# Nanobody recognition of the response regulator DivK

The target was DivK, a two-component system cell cycle response regulator from Sphingobacteriaceae.

Target sequence: MDSKTVLLFDDDIQILEVCTMILEFAGYTVVTSANVVDVVAQVTTANPDVIIMDNWIPDIGGIRATQLIKQHLKLVNIPVVYISANSNIEILSKEAGADCFLAKPFNIDQLEKVIGELITKC

Starting nanobody, numbered sequentially along the chain: ELQLVESGGGLVQAGGSLTVSCAASGRTTSGFNLGWSRQAPGKERELVAVILVSGRINYADTVKGRFTISRDNAKNTLYLQMNSLKPEDTAMYYCAALDLGPGRKKYWGQGTQVTVSG

Here is the predicted structure of the unmutated complex.
């Protein structure tokens, strides 16, 4: 039990790669998924301390995936950071029920700050 | 086994420039994501710049526009060009490498001190 786990949902390989490097160097364990085919099972299996959810993720999309997480009694308390390049990300994040949002493109310290703040609240 | 040795640190006046280098040995770095971290006295280590195998680069907000990361695979060397230095940039600067193979092992150098005086 050494590090906190971040579960990252994004189908963009370059986003997965950069986020994983940033978070692993910050001391997190990172689990990634390129889809949300069975998001409740995926989150349950990964047992993350925080979730990063992309708006444009294949299958049901980020909004519905986040809603499913927040509607599940055992998962609802896991913080979700919503990420998108869409200028309306704050509105999309609220519609999804996410705890925070992070606009693309983002810098190293922006990602670290959002994740660190959410993990310390839990 | 990969070994990383930083050099080029020193004392520089605010507004000045300095380049730090990271020489790698034992293995080539062409299959590694590389980066620079720094640790100021009394603060946690923070990642300030990364350069991926793909060539993609990302910076911390605090250094963006002033610092430039680059790699020379033929020399097995990573660089950080630091311009418009501020006293807040004073820190020990560490070269970092992430192996993209199984296990995703992390490597750090011993650091080189950069001190920026006002």
């Amino acid at each position: 039990m050494d590090s906190k786990t971040v579960l990252l949902f994004d189908d963009d390989i370059q986003i997965l790669e950069v986020c994983t490097m940033i978070l692993e160097f910050a001391g997190y364990t990172v689990v990634t998924s390129a889809n949300v085919v069975d998001v409740v099972a995926q989150v349950t299996t990964a047992n993350p301390d925080v979730i990063i959810m992309d708006n444009w993720i294949p299958d049901i999309g980020g909004i519905r995936a986040t809603q499913l997480i927040k509607q599940h009694l055992k998962l609802v308390n896991i913080p979700v950071v919503y990420i998108s390049a869409n200028s309306n990300i704050e509105i999309l994040s609220k519609e999804a029920g996410a705890d925070c949002f992070l606009a693309k493109p983002f810098n190293i310290d922006q990602l670290e700050k959002v994740i660190g703040e959410l993990i310390t609240k839990c | 086994e990969l070994q990383l040795v930083e050099s080029g640190g020193g004392l520089v006046q605010a507004g000045g420039s300095l380049t730090v280098s990271c020489a790698a040995s034992g293995r080539t770095t062409s299959g590694f994501n590389l980066g620079w971290s720094r640790q100021a006295p009394g603060k946690e280590r923070e990642l300030v710049a990364v350069i991926l195998v793909s060539g993609r680069i990302n910076y911390a907000d605090t250094v963006k526009g002033r610092f430039t990361i680059s790699r020379d695979n033929a020399k097995n060397t990573l660089y950080l060009q630091m311009n418009s230095l501020k006293p807040e940039d004073t820190a020990m600067y560490y070269c970092a490498a992430l192996d993209l193979g199984p296990g995703r092992k992390k490597y750090w150098g011993q650091g080189t001190q950069v001190t920026v005086s006002g």

All structures and binding outcomes described here were predicted by a model, and none was measured.

## CDR3 and the surface around target M21, E24 and F25

The first design combined L98I and K106H in the nanobody's CDR3, and it was predicted to impair binding. L98 had rested against target M21 and F25, whereas isoleucine lay against E24 and F25. K106 had contacted F25 and donated a hydrogen bond to the backbone of target E24; histidine merely leaned on E24. Either mutation could have been responsible, and the starting sequence remained the working design.

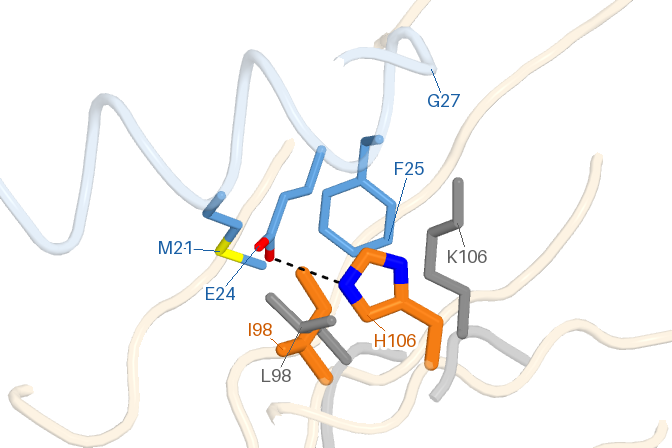
L98I and K106H beside target M21, E24, F25 and G27, with old side chains gray, new ones orange and target residues blue. The close-ups each come from a single predicted structure, whose polar contacts are dashed; the description keeps to bonds found in a majority of the models.

With G35V in CDR1, computed binding went down sharply. The glycine had only grazed target M21, and the valine variant could not be placed reliably on the target. A branched side chain may have found too little room here.

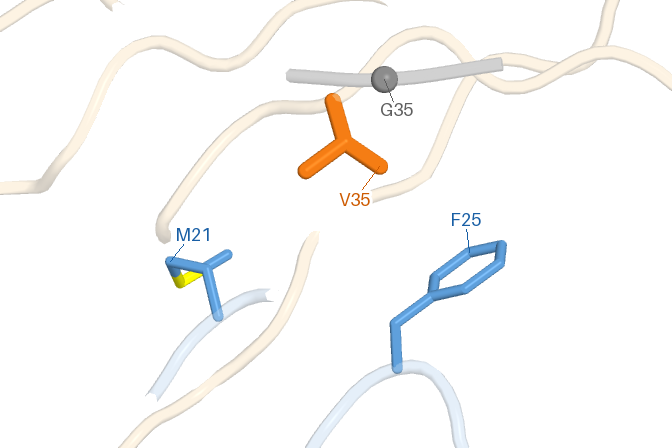
G35V shown with target M21 and F25.

Pairing S54T in CDR2 with L98Q in CDR3 was predicted to improve binding. Glutamine kept the contact with target F25 and added a hydrogen bond to E24, although nanobody positions 98 and 52 both lost their packing against target M21. Position 54 only exchanged a glancing contact with target E17 for one with Q14. An amide plausibly suited the boundary between an aromatic ring and a carboxylate, but its effect was not isolated. Both mutations entered the working design.

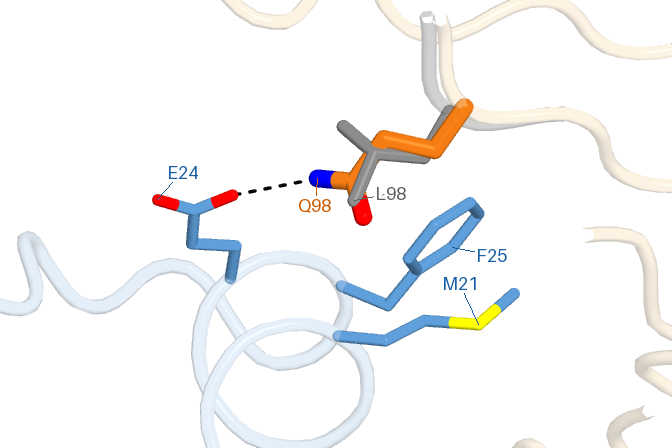
L98Q shown with target M21, E24 and F25.

A97G, also in CDR3, left computed binding essentially unchanged. Alanine and glycine each only brushed target F25, suggesting that the methyl group contributed little to recognition. The working design kept A97.

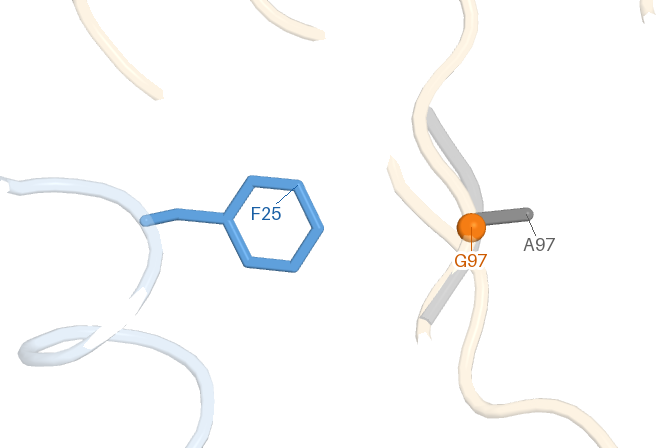
A97G shown with target F25.

The CDR3 pair A96K and K106M was expected to reduce affinity greatly. Both original residues had lain against target F25, and K106 had also bonded to the backbone of target E24. The model found no dependable arrangement for the variant. Lysine may have been too large for position 96, and methionine could not donate the hydrogen bond at 106, but the two effects could not be separated.

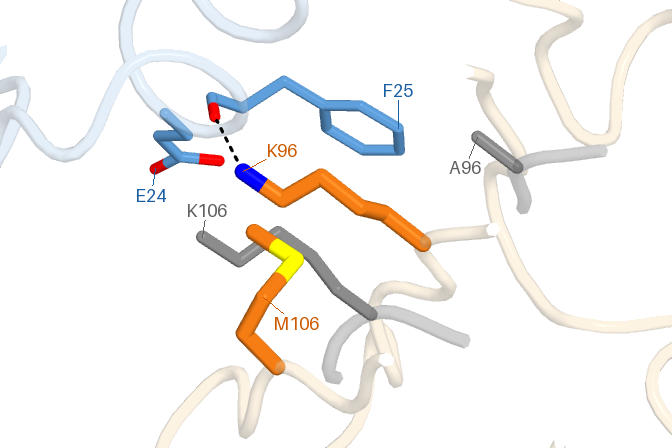
A96K and K106M shown with target E24 and F25.

K106F alone made the nanobody far less likely to bind, by the model. An aromatic ring might seem a natural partner for target F25, yet no convincing complex emerged. Lysine had offered both a hydrocarbon stem to lie along F25 and a charged tip to bond with the E24 backbone. Phenylalanine offered only nonpolar surface, which apparently was not enough.

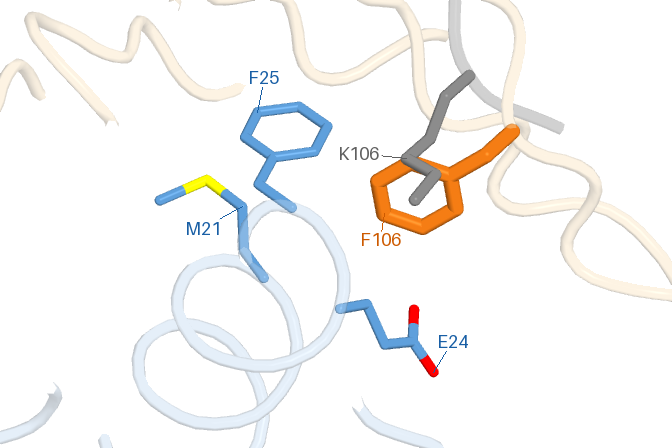
K106F shown with target M21, E24 and F25.

Reversing the charge with K106D was expected to hurt binding. The nanobody adopted a different pose, in which the aspartate sat near the similarly charged target E112 and the lysine's contacts with target E24 and F25 were gone. A carboxylate cannot donate a hydrogen bond to a backbone carbonyl, which may explain the departure from the original site.

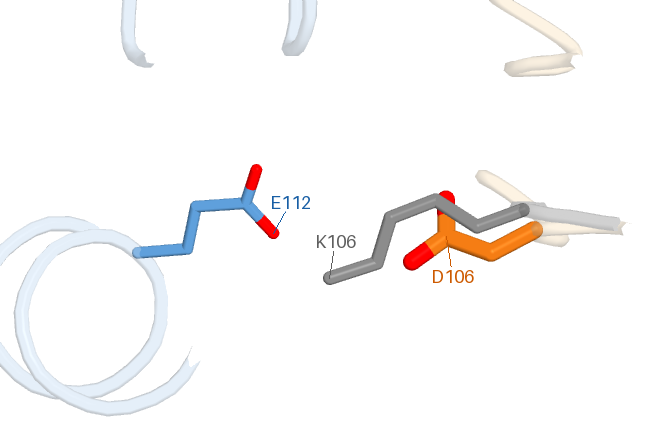
K106D shown with target E112, with the old nanobody laid onto the new pose.

## The flanking loops and target Q14, E24 and I108

N33I in CDR1 together with R104S in CDR3 was predicted to impair binding severely. N33 had contacted target M21, while R104 had lain against target E24 and formed a salt bridge with it. Serine could not supply that charge pairing, a plausible cost. The variant had no reliable placement, however, so the share due to isoleucine remained unknown.

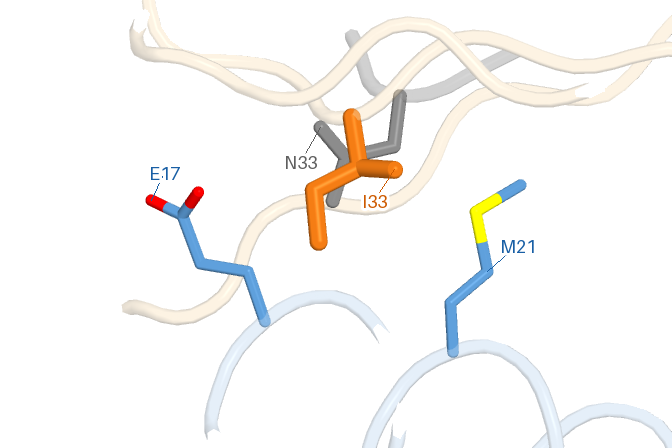
N33I shown with target E17 and M21.

After Y59Q in CDR2, computed binding stayed about level. Position 59 bonded to target I108 backbone to backbone, an interaction that needs no particular side chain, and glutamine preserved it. Elsewhere, nanobody D61 gained a hydrogen bond to target Q110, and nanobody V50 lost contact with target I108. The mutation was not carried forward.

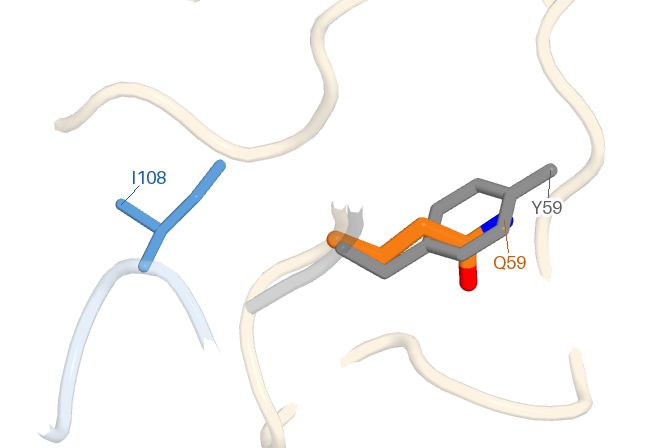
Y59Q shown with target I108.

A design carrying G101D and K106F in CDR3 was much less likely to bind, by the model. G101 had made no consistent target contact, whereas K106 had engaged target E24 and F25. As with K106F alone, the complex could not be modelled with confidence. That mutation could account for the result, and the added aspartate provided no rescue.

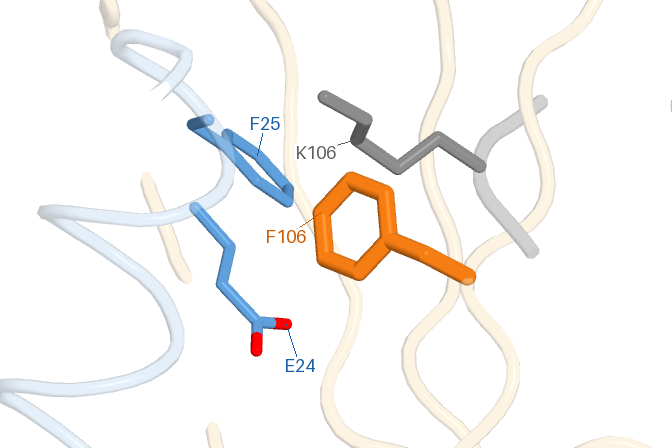
K106F shown with target E24 and F25.

The CDR2 mutations T54S and R56S were together expected to enhance affinity. Position 54, restored to its starting serine, still only skimmed target Q14. In the working design R56 had rested against Q14 without a hydrogen bond, and the much shorter serine now formed one. A compact polar group may have fitted this helical surface more easily than a long, flexible arginine, though neither mutation was tested alone. This variant became the working design.

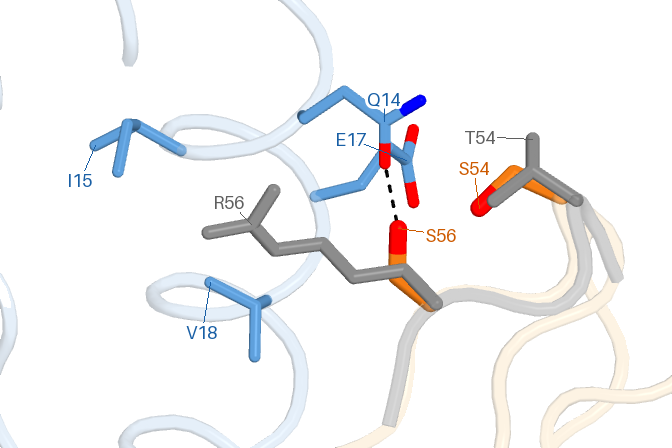
R56S and T54S shown with target Q14, I15, E17 and V18.

When Q98W and R104K were introduced into CDR3, computed binding went down steeply. Tryptophan lay against target M21 and F25 but lost the glutamine's hydrogen bond to E24. Lysine, despite keeping the positive charge, scarcely reached E24, and the salt bridge disappeared. Target F25 also changed partners, leaving nanobody A96 and K106 for framework residues S37, R45 and L47, while K106 lost its bond to the target backbone. The bulky indole may have driven this rearrangement.

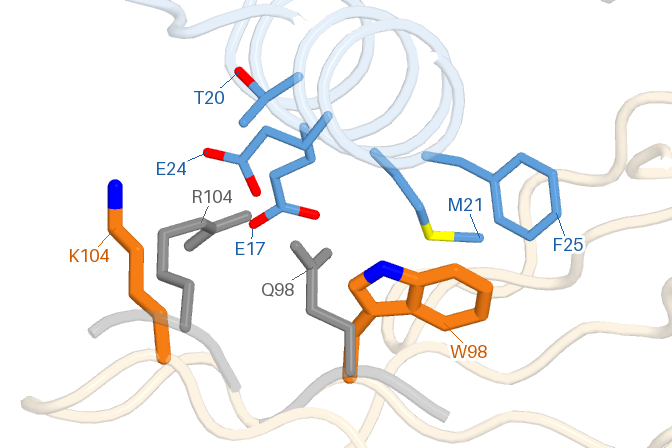
Q98W and R104K shown with target E17, T20, M21, E24 and F25.

Combining Y59H in CDR2 with K106N in CDR3 was expected to hurt binding badly. Asparagine still contacted target F25 but made no bond to the E24 backbone, perhaps because it was too short. H59 lost the backbone hydrogen bond to target I108, and nanobody K64 lost its bond to target N107. Polar contacts thus gave way in separate parts of the interface, and neither mutation could be singled out.

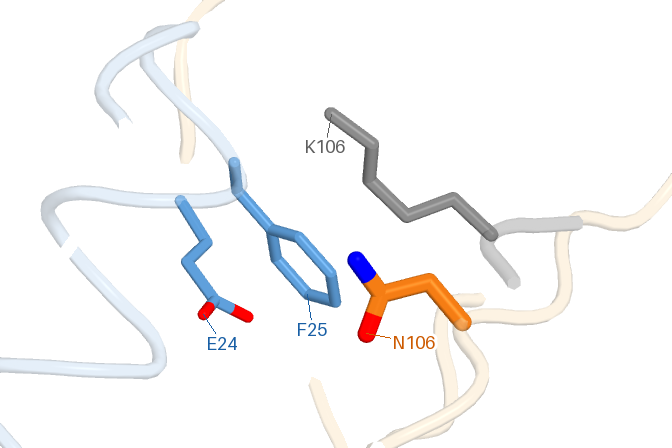
K106N shown with target E24 and F25.

## Around target E17, V18 and neighboring sites

On its own, N33L in CDR1 was predicted to impair binding. Leucine retained the contact with target M21 and extended to E17. Elsewhere, nanobody L47 reached target M21, and R104 gained contact with target T20 and a bond to the V30 backbone, while nanobody K64 lost its bond to target N107. These mostly added contacts did not readily explain the decline.

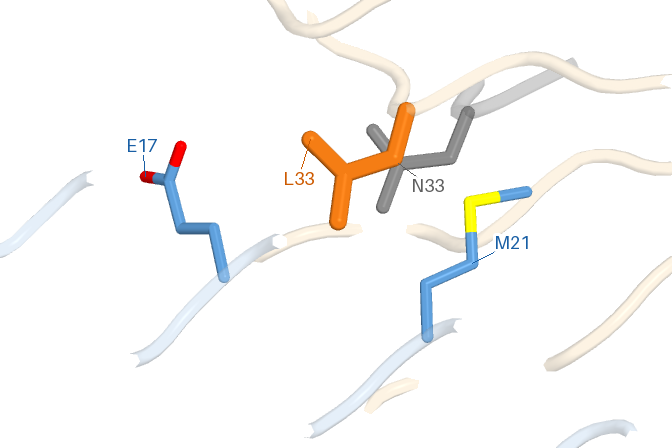
N33L shown with target E17 and M21.

Y59V in CDR2 with K106A in CDR3 was expected to reduce affinity substantially. The original residues had bonded to the backbones of target I108 and E24, respectively, and their replacement left no trustworthy model of the complex. Alanine lacked both the reach and the charged tip of lysine, consistent with earlier losses at 106, although valine may also have contributed.

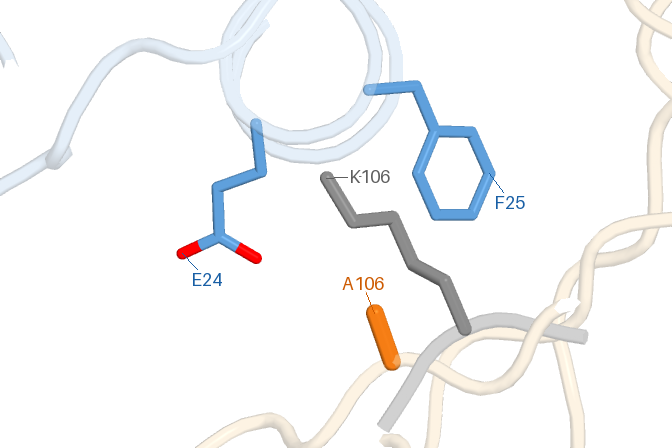
K106A shown with target E24 and F25.

With L52T in CDR2, computed binding went up markedly. Threonine kept the leucine's contacts with target E17 and V18 and added a hydrogen bond to E17. Nearby, nanobody N33 bonded to the backbone of target E17, and the backbone of nanobody S54 also bonded to that residue. Nanobody N58 gained contact with target N107, while V50 lost contact with target I108. Threonine probably served this mixed surface by offering a hydroxyl to the acid and a methyl to the valine, and its smaller size may have let its neighbors approach. L52T joined the working design.

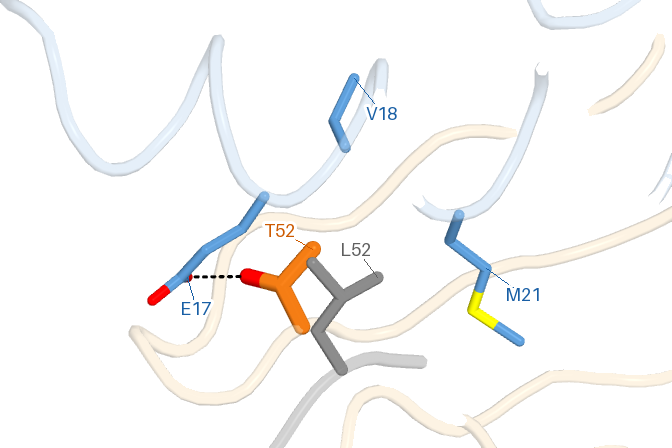
L52T shown with target E17, V18 and M21.

S56T in CDR2 was predicted to make little difference to binding. By this stage S56 made only marginal contact with target Q14, as did threonine, so the extra methyl apparently had little to engage. Nanobody K64 lost its bond to target N107 without evident cost. The working design retained serine.

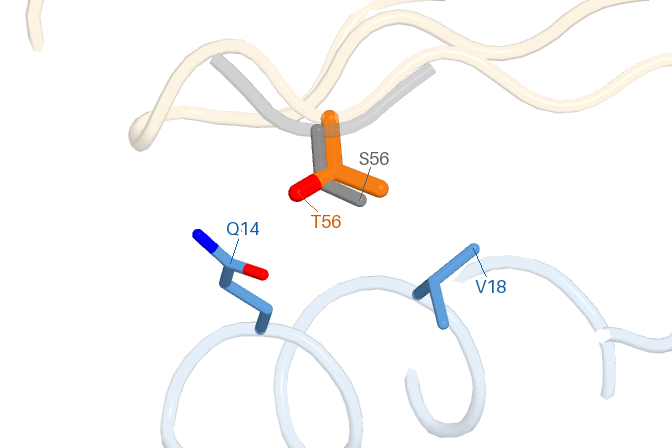
S56T shown with target Q14 and V18.

## The interface as a whole

The best design overall carried L52T, R56S and L98Q. It was predicted to bind far better than the starting nanobody, and its interface was modelled with confidence.

Final sequence: ELQLVESGGGLVQAGGSLTVSCAASGRTTSGFNLGWSRQAPGKERELVAVITVSGSINYADTVKGRFTISRDNAKNTLYLQMNSLKPEDTAMYYCAAQDLGPGRKKYWGQGTQVTVSG

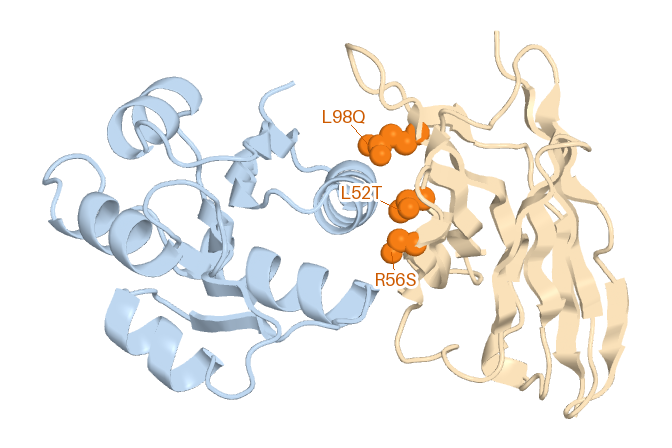
The whole final complex, with the target pale blue, the nanobody pale orange and side chains that differ from the start as orange spheres.

The predictions favored a binder that covered the target's helical, nonpolar surface while supplying polar partners to the adjoining acids. Nanobody A96, Q98, K106 and W108 surrounded target F25, while N33, V50 and Q98 met target M21, and L47 met target I22 and I108. Nanobody N58 and Y59 bonded to the target backbone around F106 and I108, with D61 and K64 engaging target N107.

Near target E17, the clearest preference was for a small hydroxyl-bearing side chain, threonine, at nanobody position 52. Asparagine was preferred to leucine at 33, and either serine or threonine served at 56. Target E24 was best matched by glutamine at 98, arginine at 104 and lysine at 106, although the evidence for the first two came from paired mutations.

The predictions argued against replacing nanobody K106, since every design that did so fared worse, and against exchanging G35 for valine. Bulky residues at 96 and 98 were also suspect, though tested only in combination. Beside this target's glutamates, the model generally favored a hydrogen bond donor of suitable length over additional hydrophobic bulk.